Side-chain replacements in a nanobody against a YtkA-like domain

The target is a YtkA-like domain-containing protein from Actinomycetes.

Target sequence: MKVAGTRYTVTVLPADPVEVWVTSGRVEAVTLAAVMPSMGHARPPVGTVQADVGRFVAEEDMFAMDGVWELSITLSGAQGREVITFSAVIST

Starting nanobody, numbered sequentially along the chain: QVQLVESGGGSVQAGGSLRLSCAASGRTSSIITMAWFRQAPGKERENVAVILLKSGYTYYAESVKGRFTISRDNAKNTVYLQMNSLKPEDTAVYYCAAMVRSNVNIQDASTYDYWGQGTQVTVSS

Folding the sequences together gives this model.
Amino acid sequence: MKVAGTRYTVTVLPADPVEVWVTSGRVEAVTLAAVMPSMGHARPPVGTVQADVGRFVAEEDMFAMDGVWELSITLSGAQGREVITFSAVIST
Amino acid sequence: QVQLVESGGGSVQAGGSLRLSCAASGRTSSIITMAWFRQAPGKERENVAVILLKSGYTYYAESVKGRFTISRDNAKNTVYLQMNSLKPEDTAVYYCAAMVRSNVNIQDASTYDYWGQGTQVTVSS
């Protein structure tokens, strides 16, 4: 799933473990957040590790149930900080 | 502080198997990632396998995919490396490593905060 902000473009794999592949821009840090709008509960933010240059993998599972989630990706790097928000349907 | 102790190294004929263990002690709740690295004489230390302790996500170097399996037992604070179909090229000192940092490259030895003293694996033809 390709999503773009003003500074960074990423491919997101929206299934546990969530992966963020940076396709444009230089990113040093990625933090993930998710909420189910229908339930209003945000889970605590999840850190990532770099499995390869520009490929970030969530440190823990994010989705407790199937459904529509709003994901927020906070990216920090050479072009500054950006939050990219999008909706995804999660099916486990 | 975290201490890591490897065990299970030894000598084996080509095609054989060994299982390495790495027991972690100390402030183990801070560990995000554990990994195995190896170093053969005259070569740089290289990543072999990585595991993220919370999710169970695994990564393998291409040279060991399908032959090695990394696994964890979080109750024992222990990580294992099952090494099957061993080749003479696998001969090296194997090191366990642990990382407590986010957003760093899991294949890069310089990102790992704690290291074991290593265990020798020798594969004869």

All structures, and all judgments of whether a change strengthens, weakens or preserves binding, are computed rather than measured.

The model estimates that S102->A, in the binder's CDR3, greatly diminishes binding. Serine hydrogen-bonds to target E59, whereas alanine only grazes target T48 and E59. Losing the hydroxyl probably deprives the carboxylate of a useful partner. The starting design remains the current lead.

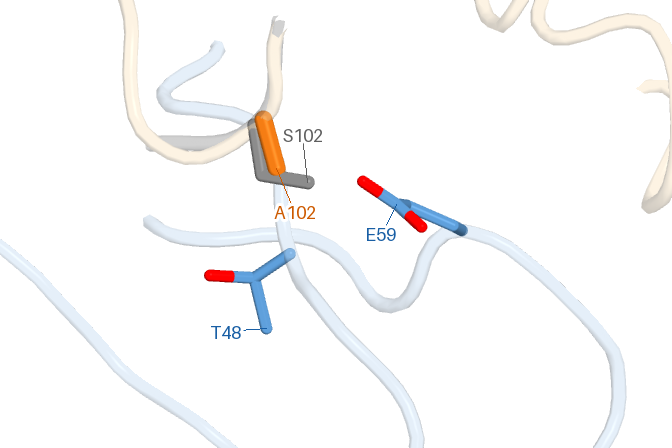
S102->A beside target T48 and E59, with the old side chain in gray, the new one in orange and target residues in blue. Each close-up shows one of several predicted models, with close polar atoms joined by dashes; some don't hold up in repeat predictions, and the text doesn't count them.

N103->Y, also in CDR3, reads as a large loss for predicted binding. Asparagine rests against target A29, hydrogen-bonds to target T48 and the V30 backbone, and pairs its own backbone with that of T48. With tyrosine the binder cannot be placed reliably, suggesting that a bulky ring cannot reproduce this compact polar network.

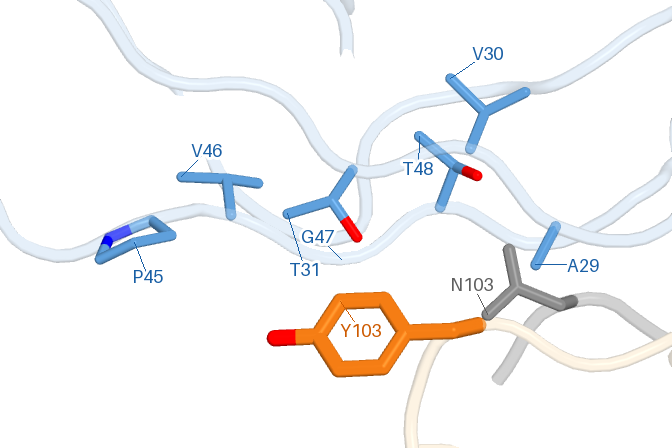
N103->Y near target A29, V30 and T48.

S55->Y modifies CDR2, and predicted affinity falls sharply. Serine lies against target E60, while the tyrosine variant has no dependable binding geometry. This position may have little tolerance for a ring.

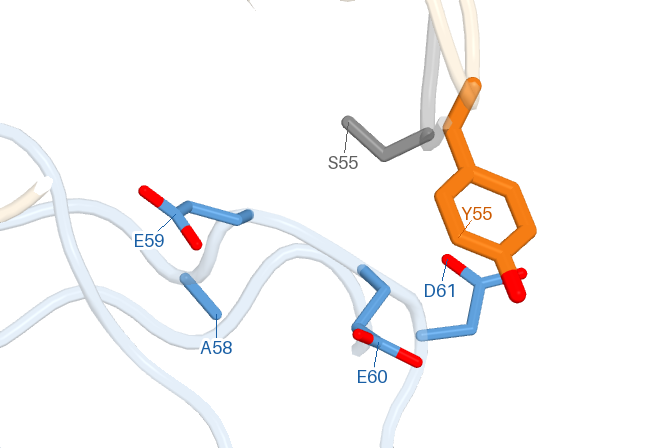
S55->Y near target E59, E60 and D61.

S102->P is likely detrimental to binding relative to the current lead. Like alanine, proline merely brushes target T48 and E59 and gives up the hydrogen bond to E59, which again points to the value of the serine hydroxyl.

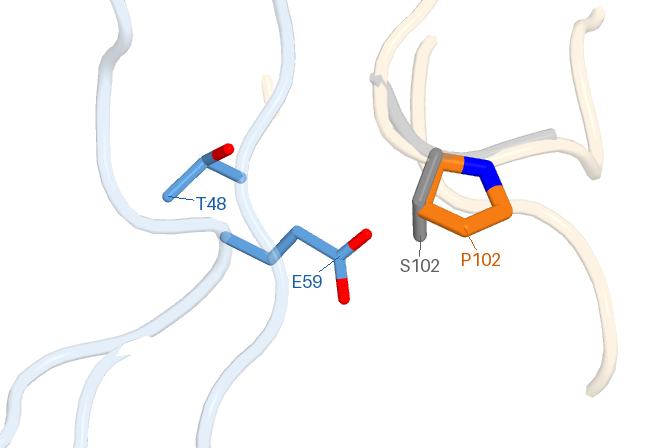
S102->P beside target T48 and E59.

By the model's estimate, Q107->N in CDR3 leaves binding about the same. The shorter amide still hydrogen-bonds to the backbone of target A51. Elsewhere, binder S55 loses its contact with target E60, and binder Y57 its contacts with target R55 and V57, at no evident cost. The replacement is not kept.

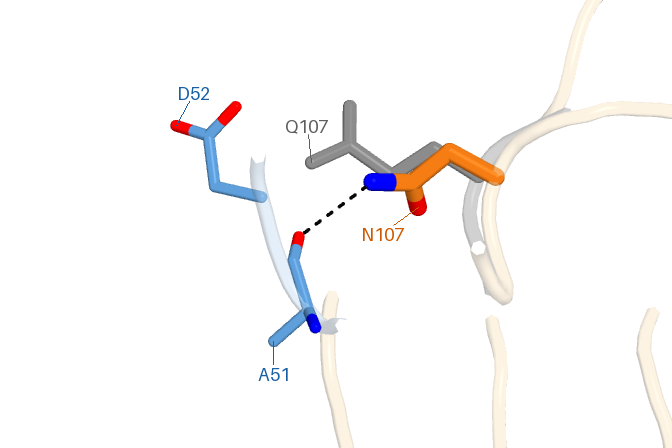
Q107->N beside target A51 and D52.

N105->K in CDR3 makes little difference to predicted binding. Asparagine only skims the target strand from Q50 to V53, and the longer lysine settles against Q50. That contact brings no clear benefit, and the current lead stands.

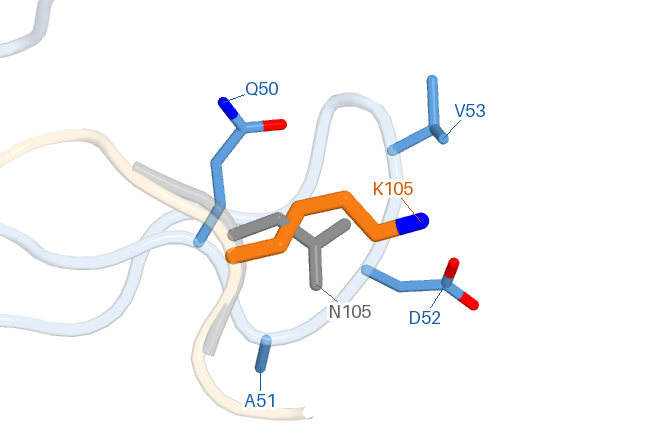
N105->K alongside target Q50 to V53.

With L52->Y + M99->V, in CDR2 and CDR3 respectively, expected affinity drops steeply. Binder L52 sits against target V49, which M99 hardly reaches, and the variant has no well-defined place on the target. Tyrosine may crowd a snug hydrophobic contact, but this step cannot separate the replacements.

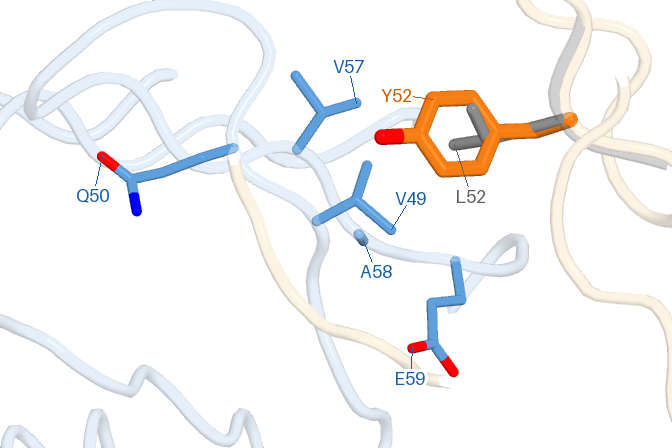
L52->Y, laid onto the earlier design's pose, near target V49, V57 and E59.

Y57->E in CDR2 is expected to be highly detrimental to binding. Tyrosine lies against target P17 and V57 and hydrogen-bonds to target R55, while glutamate yields no trustworthy complex. A carboxylate is plausibly unwelcome beside these nonpolar residues and the nearby target E19.

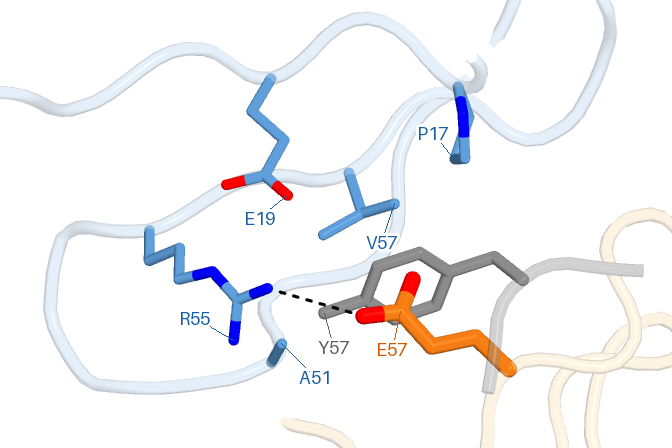
Y57->E near target P17, E19, R55 and V57.

The model estimates that N105->Q boosts binding. One methylene longer than asparagine, glutamine turns a glancing approach into packing against target Q50 and D52, and binder N103 gains a backbone hydrogen bond to Q50. Since lysine also reaches Q50, the advantage may lie in combining length with a neutral amide. This variant becomes the current lead.

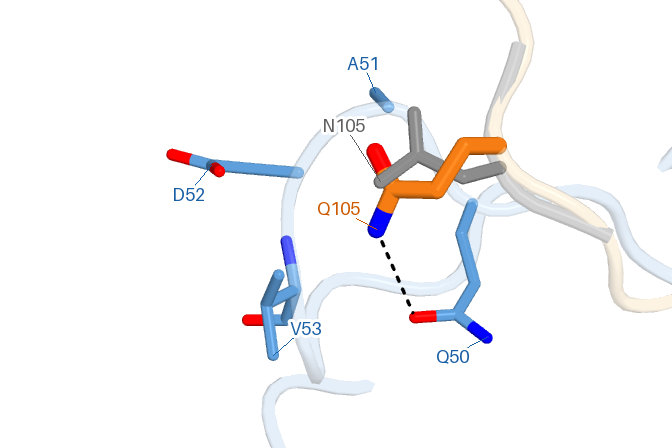
N105->Q alongside target Q50 to V53.

I106->Y in CDR3 amounts to a large loss in computed binding. Isoleucine fits against target V49, Q50 and A51 while its backbone hydrogen-bonds to that of Q50. The tyrosine variant cannot be positioned with confidence, perhaps because the ring is too large to let the backbones meet.

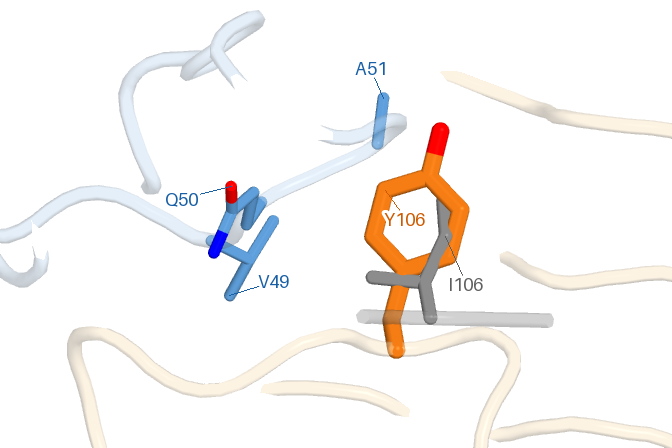
I106->Y beside target V49, Q50 and A51.

I32->F + S55->H alters CDR1 and CDR2, and predicted affinity falls far below that of the current lead. Binder I32 and S55 rest on target E59 and E60 respectively. With rings at both positions no reliable complex emerges, and either replacement could be responsible.

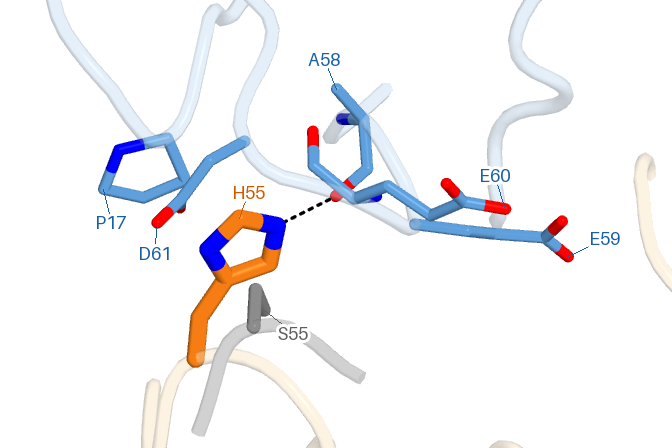
S55->H near target P17, E59, E60 and D61.

L52->R is predicted to harm binding severely. Leucine's contact with target V49 gives way to an uncertain placement of the whole binder. Although target E59, E60 and D61 are nearby, the position appears to need a moderate-sized hydrophobic group more than a complementary charge.

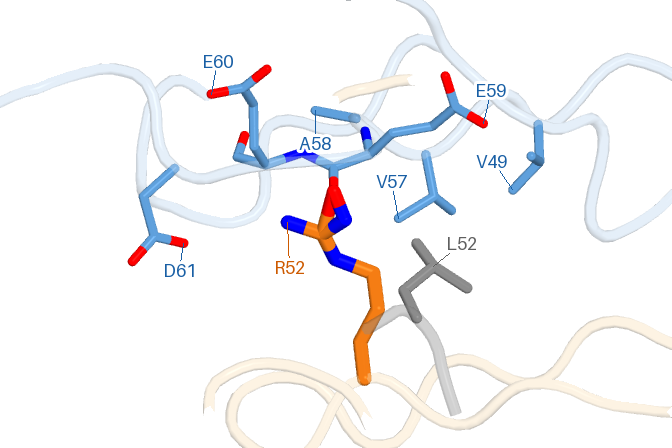
L52->R near target V49, E59, E60 and D61.

According to the model, I32->T + S102->T greatly weakens binding. Both original residues engage target E59, I32 by packing and S102 by a hydrogen bond, and the variant finds no convincing arrangement. Retaining a hydroxyl at 102 is not enough here, though the cause could be threonine's extra methyl, the smaller and more polar residue at 32, or both.

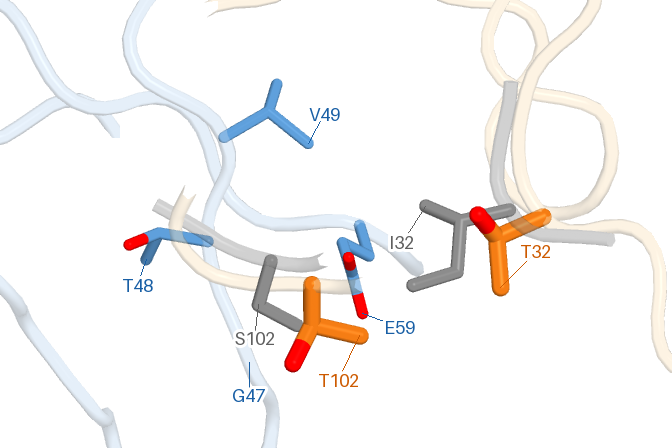
I32->T + S102->T near target T48, V49 and E59.

Y57->F + M99->L is a gain for predicted binding. In the current lead, Y57 touches target P17 and V57 but no longer hydrogen-bonds to R55, so its hydroxyl may be dispensable. Phenylalanine keeps that packing and adds target A51. At binder position 99, methionine's faint touch on target V49 gives way to no consistent contact. Neither replacement can be credited alone, and both are carried forward.

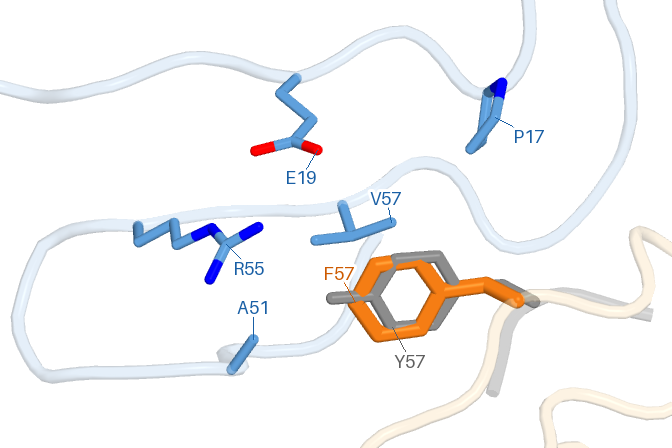
Y57->F near target P17, A51 and V57.

When S55->H is made alone, modelled affinity falls. Histidine keeps serine's contact with target E60, adds packing against target P17 and D61, and hydrogen-bonds to D61. These richer contacts do not explain the loss, although it agrees with the poor showing of tyrosine here. Serine stays.

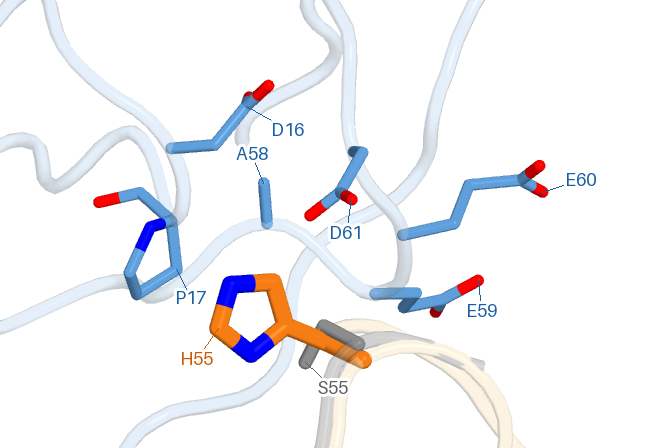
S55->H near target P17, E60 and D61.

F57->T is likely beneficial for binding relative to the current lead. The ring's packing against target P17, A51 and V57 dwindles to a light touch on P17. Meanwhile binder Y59 comes to rest on target A51, and binder I106 stops packing against target Q50. A small, uncharged residue may make room for Y59, though the contacts alone do not establish this. Threonine is carried forward.

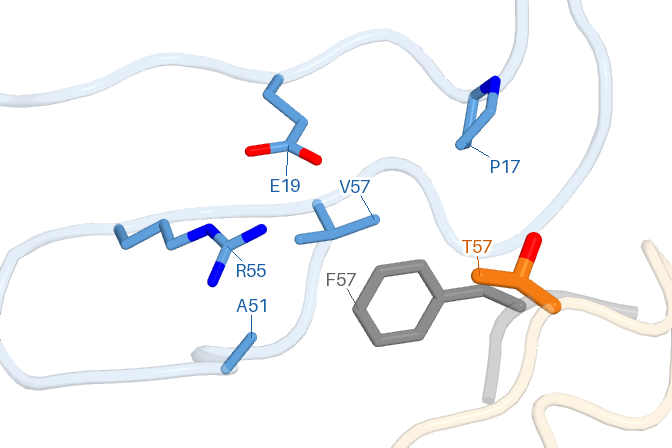
F57->T near target P17, A51 and V57.

The model estimates that Q107->N, repeated in this background, leaves binding essentially unchanged. Glutamine packs against target A51 and hydrogen-bonds to its backbone, whereas asparagine now scarcely reaches it. These contacts seem to contribute little, and the current lead keeps glutamine.

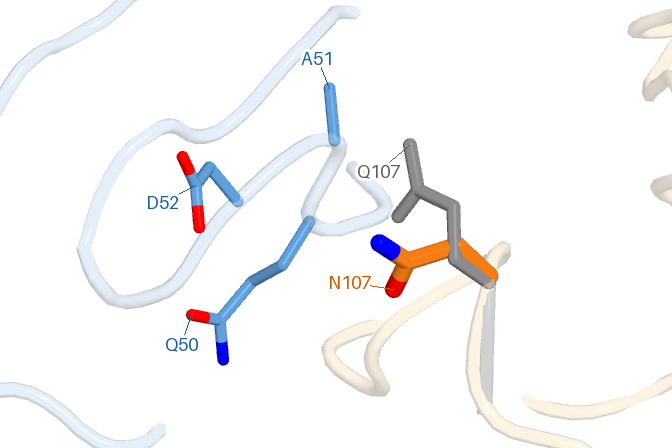
Q107->N beside target Q50, A51 and D52.

Y59->F in CDR2 comes out about neutral for predicted binding. Phenylalanine preserves the contact with target A51 and adds one with target V57, suggesting that the tyrosine hydroxyl matters little. The replacement is not adopted.

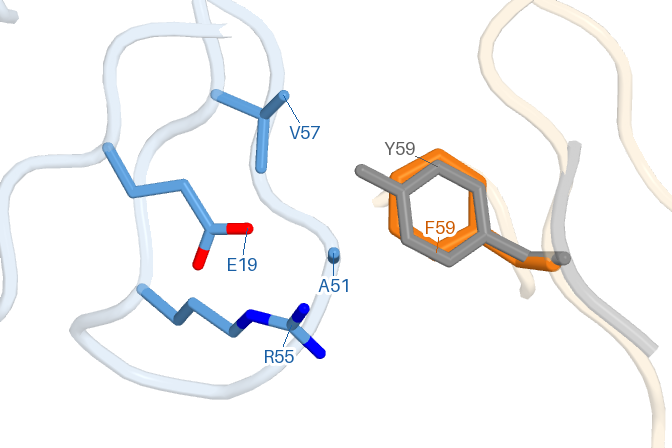
Y59->F near target A51 and V57.

L99->R modifies CDR3, and expected affinity falls sharply. Both side chains only graze target V49. The binder even gains hydrogen bonds from N103 to target T48 and from Q105 to target Q50, along with packing of I106 against Q50, so the contacts do not account for the result. One possibility is that a charge is poorly accommodated at this point in the loop.

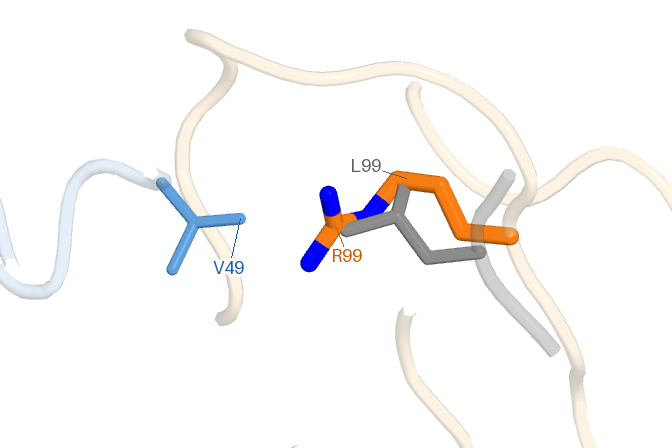
L99->R beside target V49.

The best design overall carries Y57->T + M99->L + N105->Q. It is predicted to bind far better than the starting nanobody, and its interface is modelled with confidence.

Final sequence: QVQLVESGGGSVQAGGSLRLSCAASGRTSSIITMAWFRQAPGKERENVAVILLKSGTTYYAESVKGRFTISRDNAKNTVYLQMNSLKPEDTAVYYCAALVRSNVQIQDASTYDYWGQGTQVTVSS

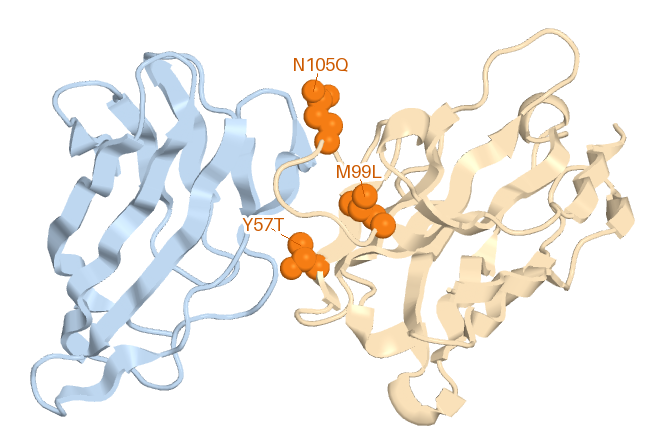
The final complex, with the target in pale blue, the binder in pale orange and the side chains that differ from the start as orange spheres.

The predictions favor a binder whose CDR3 runs along the target strand from T48 to A51, pairing backbones through binder N103, V104 and I106. Within this loop they favor serine at 102 to hydrogen-bond with target E59, asparagine at 103 to reach the target V30 backbone, glutamine's long neutral amide at 105 against target Q50, and an aliphatic side chain at 106 against target V49 and A51. Either amide serves at 107.

Outside CDR3, the favored design keeps binder L52 on target V49, binder I32 on target E59, and a small S55 on target E60. Binder K54 forms a salt bridge with E60, though no step tests it. Threonine is the best of the residues tried at binder position 57, with either tyrosine or phenylalanine at 59 covering target A51. The predictions argue against rings at binder positions 55, 103 and 106, arginine at 52 or 99, glutamate at 57, and removal of the hydroxyl at 102.